The target is a bacterial four helix bundle protein.

Target sequence: MSKAQLEISNIKTKMSNEVQITKHKFDLEERTSIFAEEVIDFLKLLGSNPINRILISQLTRSACSIGANYMEADAAESKKDFKHKISICKKEAKETRHWLRMVAKANPDYQEKCRQLWREAHELLLIFSTILKK

Starting nanobody sequence, numbered sequentially along the chain: QVQLQESGGGLVQPGGSLRLSCAASGFDLGLAYMSWVRQAPGEGREWVSTIYFSGGRTYYADSVKGRFTIARDNVKNTLYLLMDSLKSDDTAVYYCARQLMSRNRFDYWGQGTQVTVSS

Here is the predicted structure of the unmutated complex.
């Protein structure tokens, strides 16, 4: 399954609510990169305290690792290696959801923003799960 | 409660320019993902442009690239669409909408503002 086909499929399944999509699409490499950038910019807004310092470190690592491992999957030389790297992407997406819950707990004023990012991490998780099933 | 109010539509000649505004209340526009969507007579709604939370990321439909600019003013909590080089095909009701990240799903919509491009 190509990255382009996966991105197109993602876009086409989204618009149940009145809006026609005119071929604005992201491949999965770009989508995972954008996600990490949005997380980084969000984390810059958090207050400076010992709890947030730990959470920022953990969330930054996990969110950025999704795209990094996806880029390695794109360069894979075998189907086995590809699926291994995708399974790592899946694990990092799951972990990212966890850290977003922790950030929301520690920073109640940002709960809605954390939900928005959590939802994107969850959608990435579902995409990787689908890739792993063939 | 979330509200979105568009303004700035009107009648303009081909080649002309307009600036649409969307005043937002009930949420911080600077933390949101915001879009313009248009609906021409007798047609479905067409996505036009999106601006992401990290304000350097903007996206445009191919039909409007190079002619339209999405922008926001977080102090005024207002979203803009700057439209240049307008064509008759741009005639539509233009809606401002708040969306989920990168998914083109929208949880709040404005009432729309009419743009008519005609000589």
């Amino acid at each position: 399954m190509s990255k382009a086909q996966l991105e197109i499929s993602n876009i086409k399944t989204k618009m149940s609510n009145e809006v026609q999509i005119t071929k604005h699409k992201f491949d999965l490499e770009e989508r995972t990169s954008i996600f990490a950038e949005e997380v980084i910019d969000f984390l810059k807004l958090l207050g400076s305290n010992p709890i947030n310092r730990i959470l920022i470190s953990q969330l930054t690592r996990s969110a950025c690792s999704i795209g990094a491992n996806y880029m390695e999957a794109d360069a894979a030389e075998s189907k086995k290696d590809f699926k291994h790297k995708i399974s790592i992407c899946k694990k990092e997406a799951k972990e990212t959801r966890h850290w977003l819950r922790m950030v929301a707990k520690a920073n109640p004023d940002y709960q809605e923003k954390c939900r928005q990012l959590w939802r994107e991490a969850h959608e990435l998780l579902l995409i990787f799960s689908t890739i792993l099933k063939k | 409660q979330v509200q979105l109010q568009e303004s700035g539509g009107g009648l303009v000649q081909p080649g002309g320019s307009l600036r649409l505004s969307c005043a937002a209340s009930g949420f911080d526009l600077g933390l949101a993902y915001m879009s313009w969507v248009r609906q021409a007579p007798g047609e479905g709604r067409e996505w036009v442009s999106t601006i992401y939370f990290s304000g350097g990321r903007t996206y445009y439909a191919d039909s409007v690239k190079g002619r339209f600019t999405i922008a926001r003013d977080n102090v005024k909590n207002t979203l803009y669409l700057l439209m240049d080089s307008l064509k008759s095909d741009d005639t539509a009701v233009y809606y401002c909408a708040r969306q989920l990240m990168s998914r083109n799903r929208f949880d709040y919509w404005g009432q729309g503002t009419q743009v008519t491009v005609s000589s």

All structures and outcomes here are computed predictions, and none has been tested experimentally.

## Variant 1: S102→G

The replacement S102→G, in the binder's CDR3 loop, has a negative predicted effect. The serine rests against target F26 and hydrogen-bonds to target E120, whereas the glycine variant cannot be placed reliably on the target. Losing the hydroxyl that reaches E120 is a plausible cause. The starting design remains the parent.

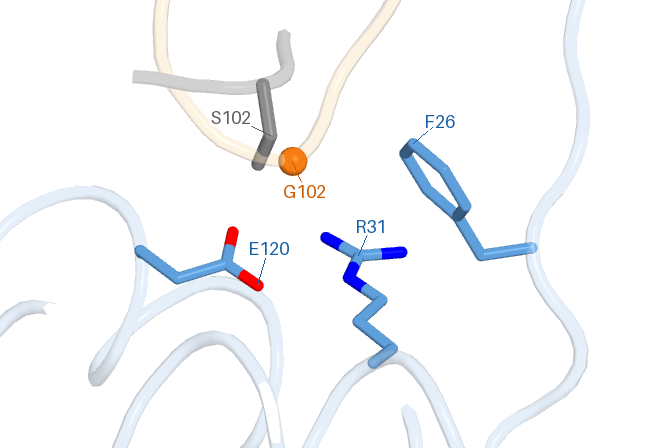
S102→G is shown with the old side chain in gray, the new residue in orange, and target F26, R31 and E120 in blue. Here and below, any dashes link polar atoms that lie close in one sampled model; the discussion ignores those that don't recur across predictions.

## Variant 2: R105→D

With R105→D in CDR3, the binder is predicted to bind more weakly. The arginine forms a salt bridge with target E123, although it also lies near the positive target R119. No dependable binding mode emerges with aspartate, which presumably trades attraction to E123 for repulsion. The parent is unchanged.

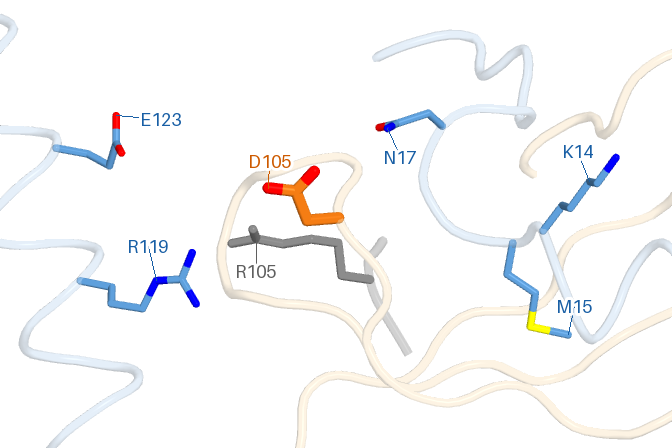
R105→D is shown with target N17, R119 and E123.

## Variant 3: Y33→T

Y33→T in CDR1 is expected to hurt and is not kept. The tyrosine lies against target E38 and hydrogen-bonds to both E38 and K113. The variant's placement is uncertain, but threonine is probably too short to cover the same stretch of helical surface.

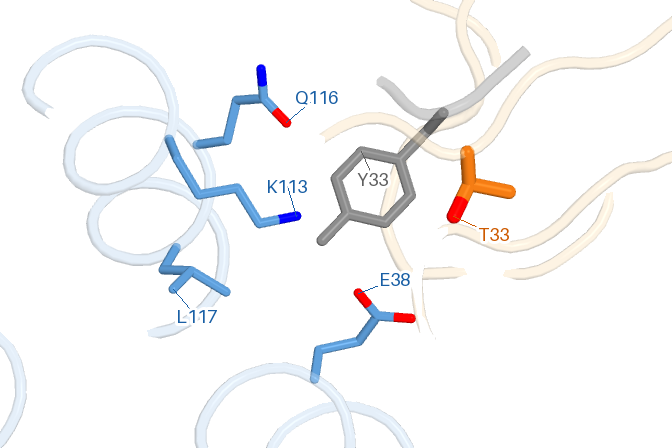
Y33→T is shown with target E38, K113, Q116 and L117.

## Variant 4: L31→G

For L31→G, also in CDR1, the predicted effect is strongly negative. The leucine contacts target Y110 while its backbone hydrogen-bonds to target K113. The variant has no trustworthy modelled position. Glycine removes the hydrophobic side chain and may also loosen the backbone that makes this bond. The parent keeps L31.

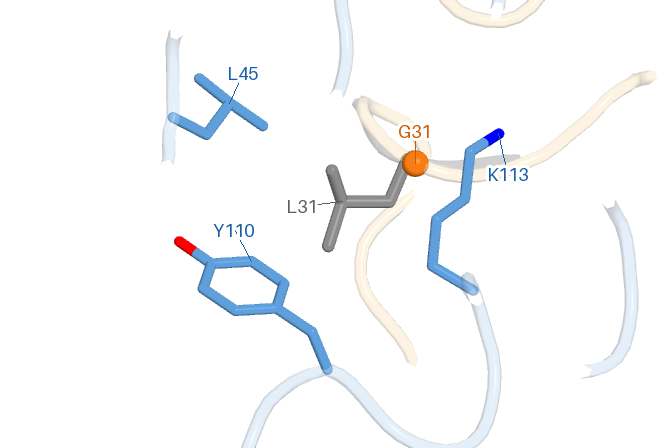
L31→G is overlaid on the parent's pose, with target L45, Y110 and K113.

## Variant 5: R103→S and N104→G

Together, the CDR3 replacements R103→S and N104→G give a design predicted to bind more tightly. Binder R103 pairs with target E123 but sits close to the like-charged target R31, and serine only grazes both. Binder N104 leans on target I21, whereas glycine just brushes V19 and I21. Binder S102 also loses its hydrogen bond to target E120.

Relief of repulsion or crowding may outweigh the lost contacts, though neither replacement can be credited alone. This variant becomes the parent.

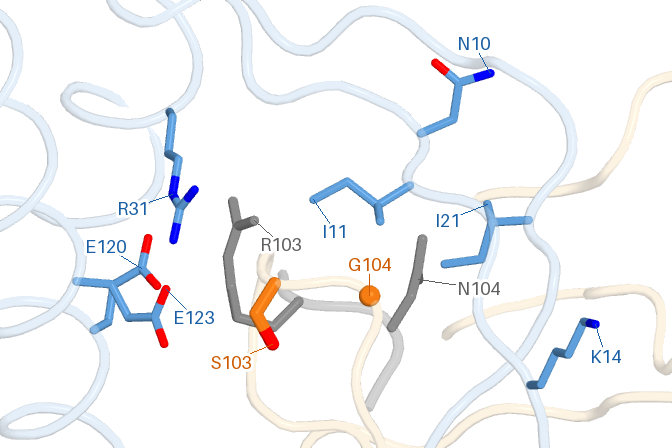
R103→S and N104→G are shown with target I21, R31, E120 and E123.

## Variant 6: Y33→W

Y33→W is expected to help greatly. In this parent, the tyrosine contacts target E38 and Q116 and hydrogen-bonds to E38 and K113. Tryptophan keeps both interactions with E38, gives up K113 and Q116, and reaches the hydrophobic target I34. Neighboring contacts adjust: binder M101 exchanges target I34 for L117, while at target E38, binder F53 gains contact, Y52 loses it and S54 loses a hydrogen bond.

Taken with the threonine result, this suggests that the site suits a large aromatic ring able to donate a hydrogen bond. W33 is carried forward.

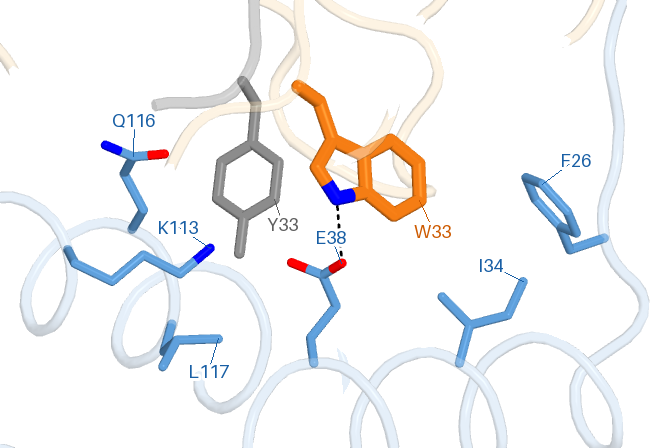
Y33→W is shown with target I34, E38, K113 and Q116.

## Variant 7: S103→Q

The predicted effect of S103→Q in CDR3 is negative. Serine only skims target R31, E120 and E123, while glutamine lies against target K25 and F26 and hydrogen-bonds to the F26 backbone. However, binder S102 leaves target F26 and R31 for E123. The longer side chain may gain its contacts at the expense of the loop's fit, and S103 stays.

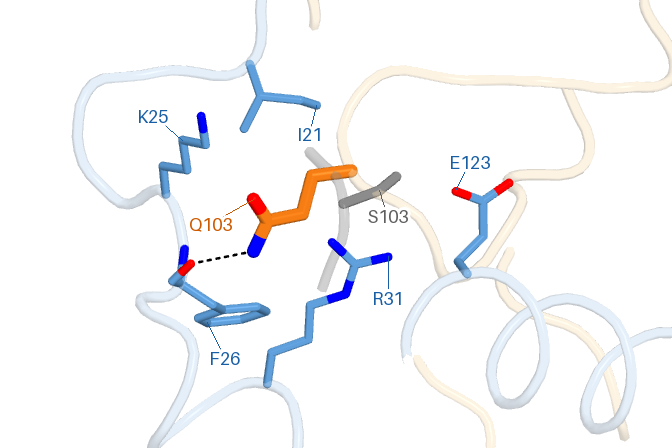
S103→Q is shown with target K25, F26, R31 and E123.

## Variant 8: L100→Q

A binder carrying L100→Q in CDR3 is predicted to bind far more weakly. Leucine rests on target R119, but glutamine finds no consistent partner and the binder shifts. Binder R105 loses its salt bridge to target E123, binder S102 moves from target F26 and R31 to R119, and binder R57 gains a bridge to target E30. A nonpolar side chain against the aliphatic part of R119 probably helps seat the loop. The parent retains L100.

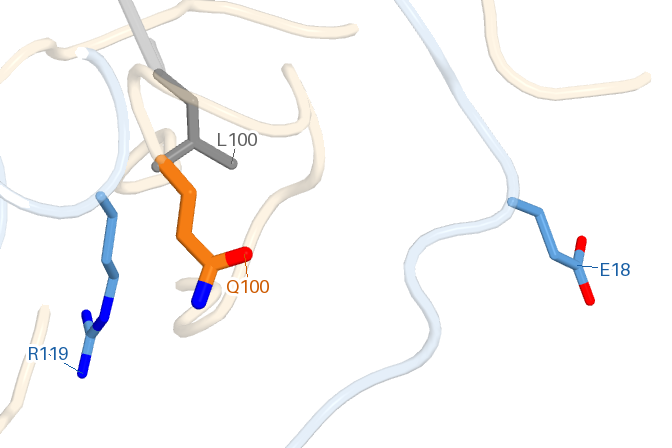
L100→Q is shown with target E18 and R119.

## Variant 9: L100→V and R105→S

Combining L100→V with R105→S is expected to hurt. Valine preserves the contact with target R119, but serine loses the salt bridge to target E123 and scarcely reaches E18. Binder W47, in the framework, gains contact with target K23. The missing charge pair is a likely cost, although the shorter valine may contribute. Neither replacement is kept.

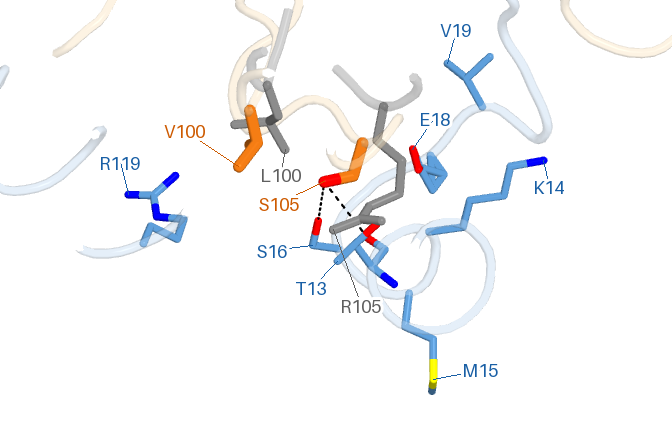
L100→V and R105→S are shown with target E18, V19 and R119.

## Variant 10: F53→S

F53→S in CDR2 has a negative predicted effect. The phenylalanine spans target E38, D41, F42, L45 and K113, whereas serine makes hydrogen bonds to E38 and K113. These polar contacts apparently cannot make up for a ring covering a broad, partly hydrophobic patch. F53 remains in the parent.

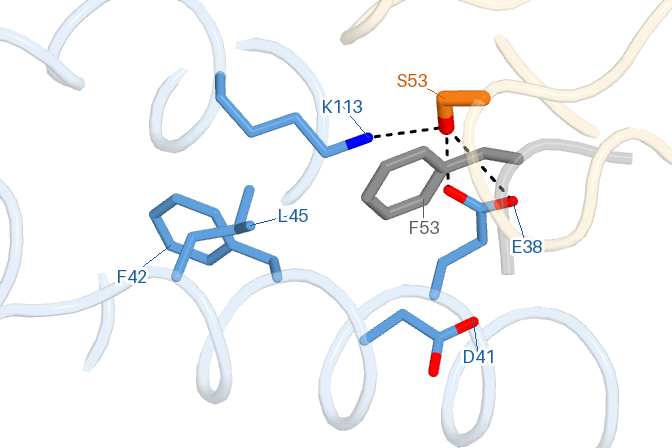
F53→S is shown with target E38, D41, F42, L45 and K113.

## Variant 11: Y52→I

With Y52→I in CDR2, the design is predicted to bind more tightly and becomes the parent. The tyrosine contacts target F26, while isoleucine only lightly meets target I34 and E38. The gains appear next door, where the backbone of binder F53 hydrogen-bonds to target E38 and binder S54 settles against target E37. The smaller side chain may let the loop fit the helix more closely.

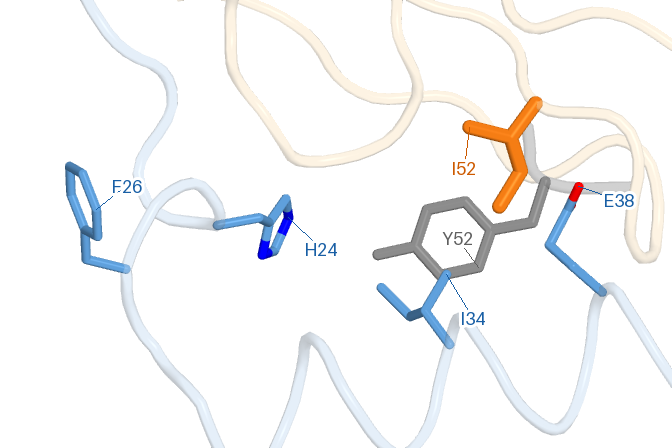
Y52→I is shown with target F26, I34 and E38.

## Variant 12: S54→G and R105→G

S54→G in CDR2 and R105→G in CDR3 are together expected to hurt. Binder G54 keeps the backbone hydrogen bond to target E38, but loses the serine's packing against E37 and E38 and its hydrogen bond to D41. Binder G105 has no lasting contact to replace the salt bridge with target E123. Either loss could be responsible, and the parent stands.

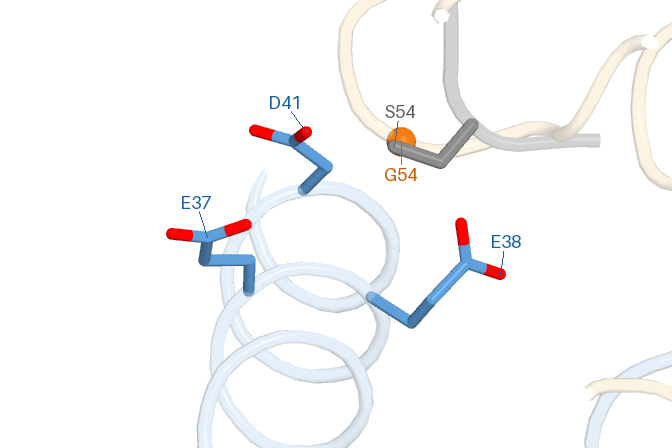
S54→G is shown with target E37, E38 and D41.

## Variant 13: R98→N and S102→R

The CDR3 pair R98→N and S102→R has a strongly negative predicted effect. Binder position 98 trades a salt bridge with target E112 for a hydrogen bond to Q116. The new R102 keeps contact with target R31 and adds I34, and the binder shifts, making further CDR3 contacts. The lost bridge or the closeness of two positive side chains could explain the decline, but the effects are not separated. Both replacements are dropped.

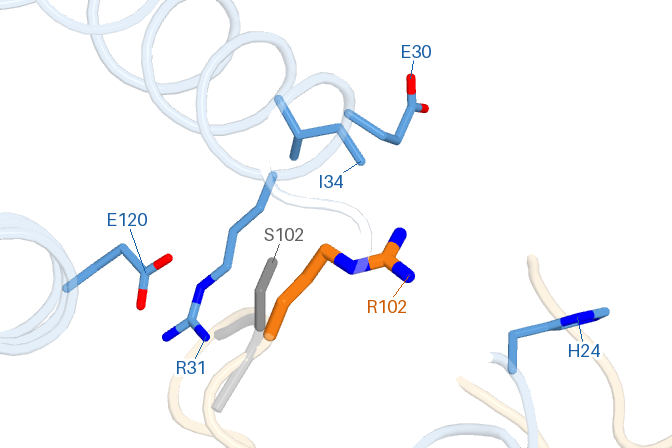
S102→R is shown with target E30, R31, I34 and E120.

## Variant 14: S102→G

On the current parent, S102→G leaves predicted binding about the same. Serine contacts target R31, and glycine makes only glancing contact with target F26, R31 and E120. Unlike in the starting design, this serine has no hydrogen bond to E120 to lose, which may explain why the same replacement is now tolerated. The parent keeps S102.

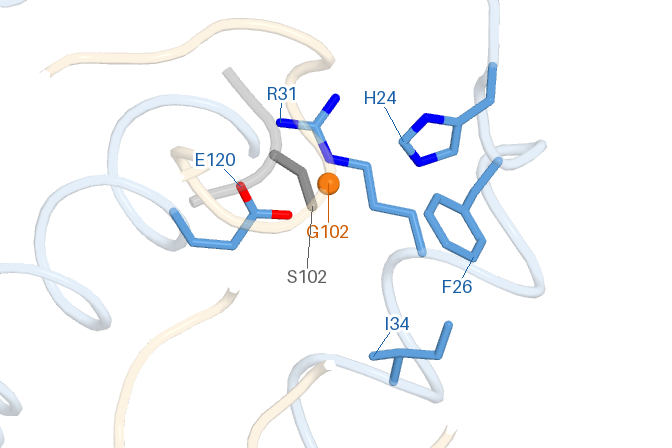
S102→G is shown with target F26, R31, I34 and E120.

## Variant 15: R57→N and R98→P

With R57→N in CDR2 and R98→P in CDR3, the binder is predicted to bind much more weakly. The two arginines form salt bridges with target E37 and E112, respectively, and the variant cannot be positioned with confidence. Both charges are removed and proline may also distort CDR3, so no single cause can be assigned. The parent is retained.

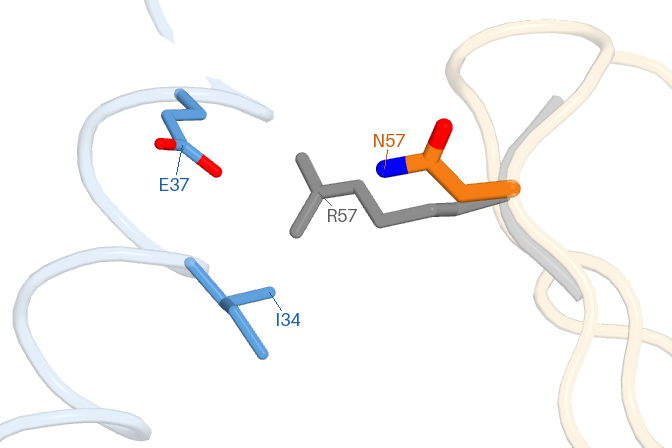
R57→N is overlaid on the parent's pose, with target I34 and E37.

## Final design and target preferences

The best design is variant 11, which carries Y33→W, Y52→I, R103→S and N104→G and is predicted to bind far more tightly than the start.

Final sequence: QVQLQESGGGLVQPGGSLRLSCAASGFDLGLAWMSWVRQAPGEGREWVSTIIFSGGRTYYADSVKGRFTIARDNVKNTLYLLMDSLKSDDTAVYYCARQLMSSGRFDYWGQGTQVTVSS

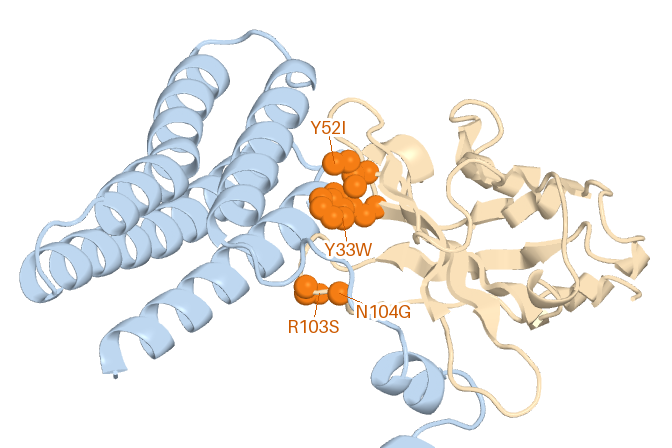
The final complex is shown with the target in pale blue, the binder in pale orange and the side chains that differ from the start as orange spheres.

The predictions favor large aromatic side chains around target E38, with binder W33 extending to I34 and binder F53 to F42 and L45. They also favor leucines at binder positions 31 and 100, against target Y110 and R119. Binder R57, R98 and R105 complement target E37, E112 and E123, and binder S54 hydrogen-bonds to target D41, although positions 54, 57 and 98 are varied only in paired replacements.

Smaller residues appear to suit binder position 52 and the 103–104 pair, so extra contacts are not automatically useful. The predictions argue against shrinking the aromatics at 33 and 53, stripping the side chain from 31, making 100 polar, or removing the positive charges at 57, 98 and 105.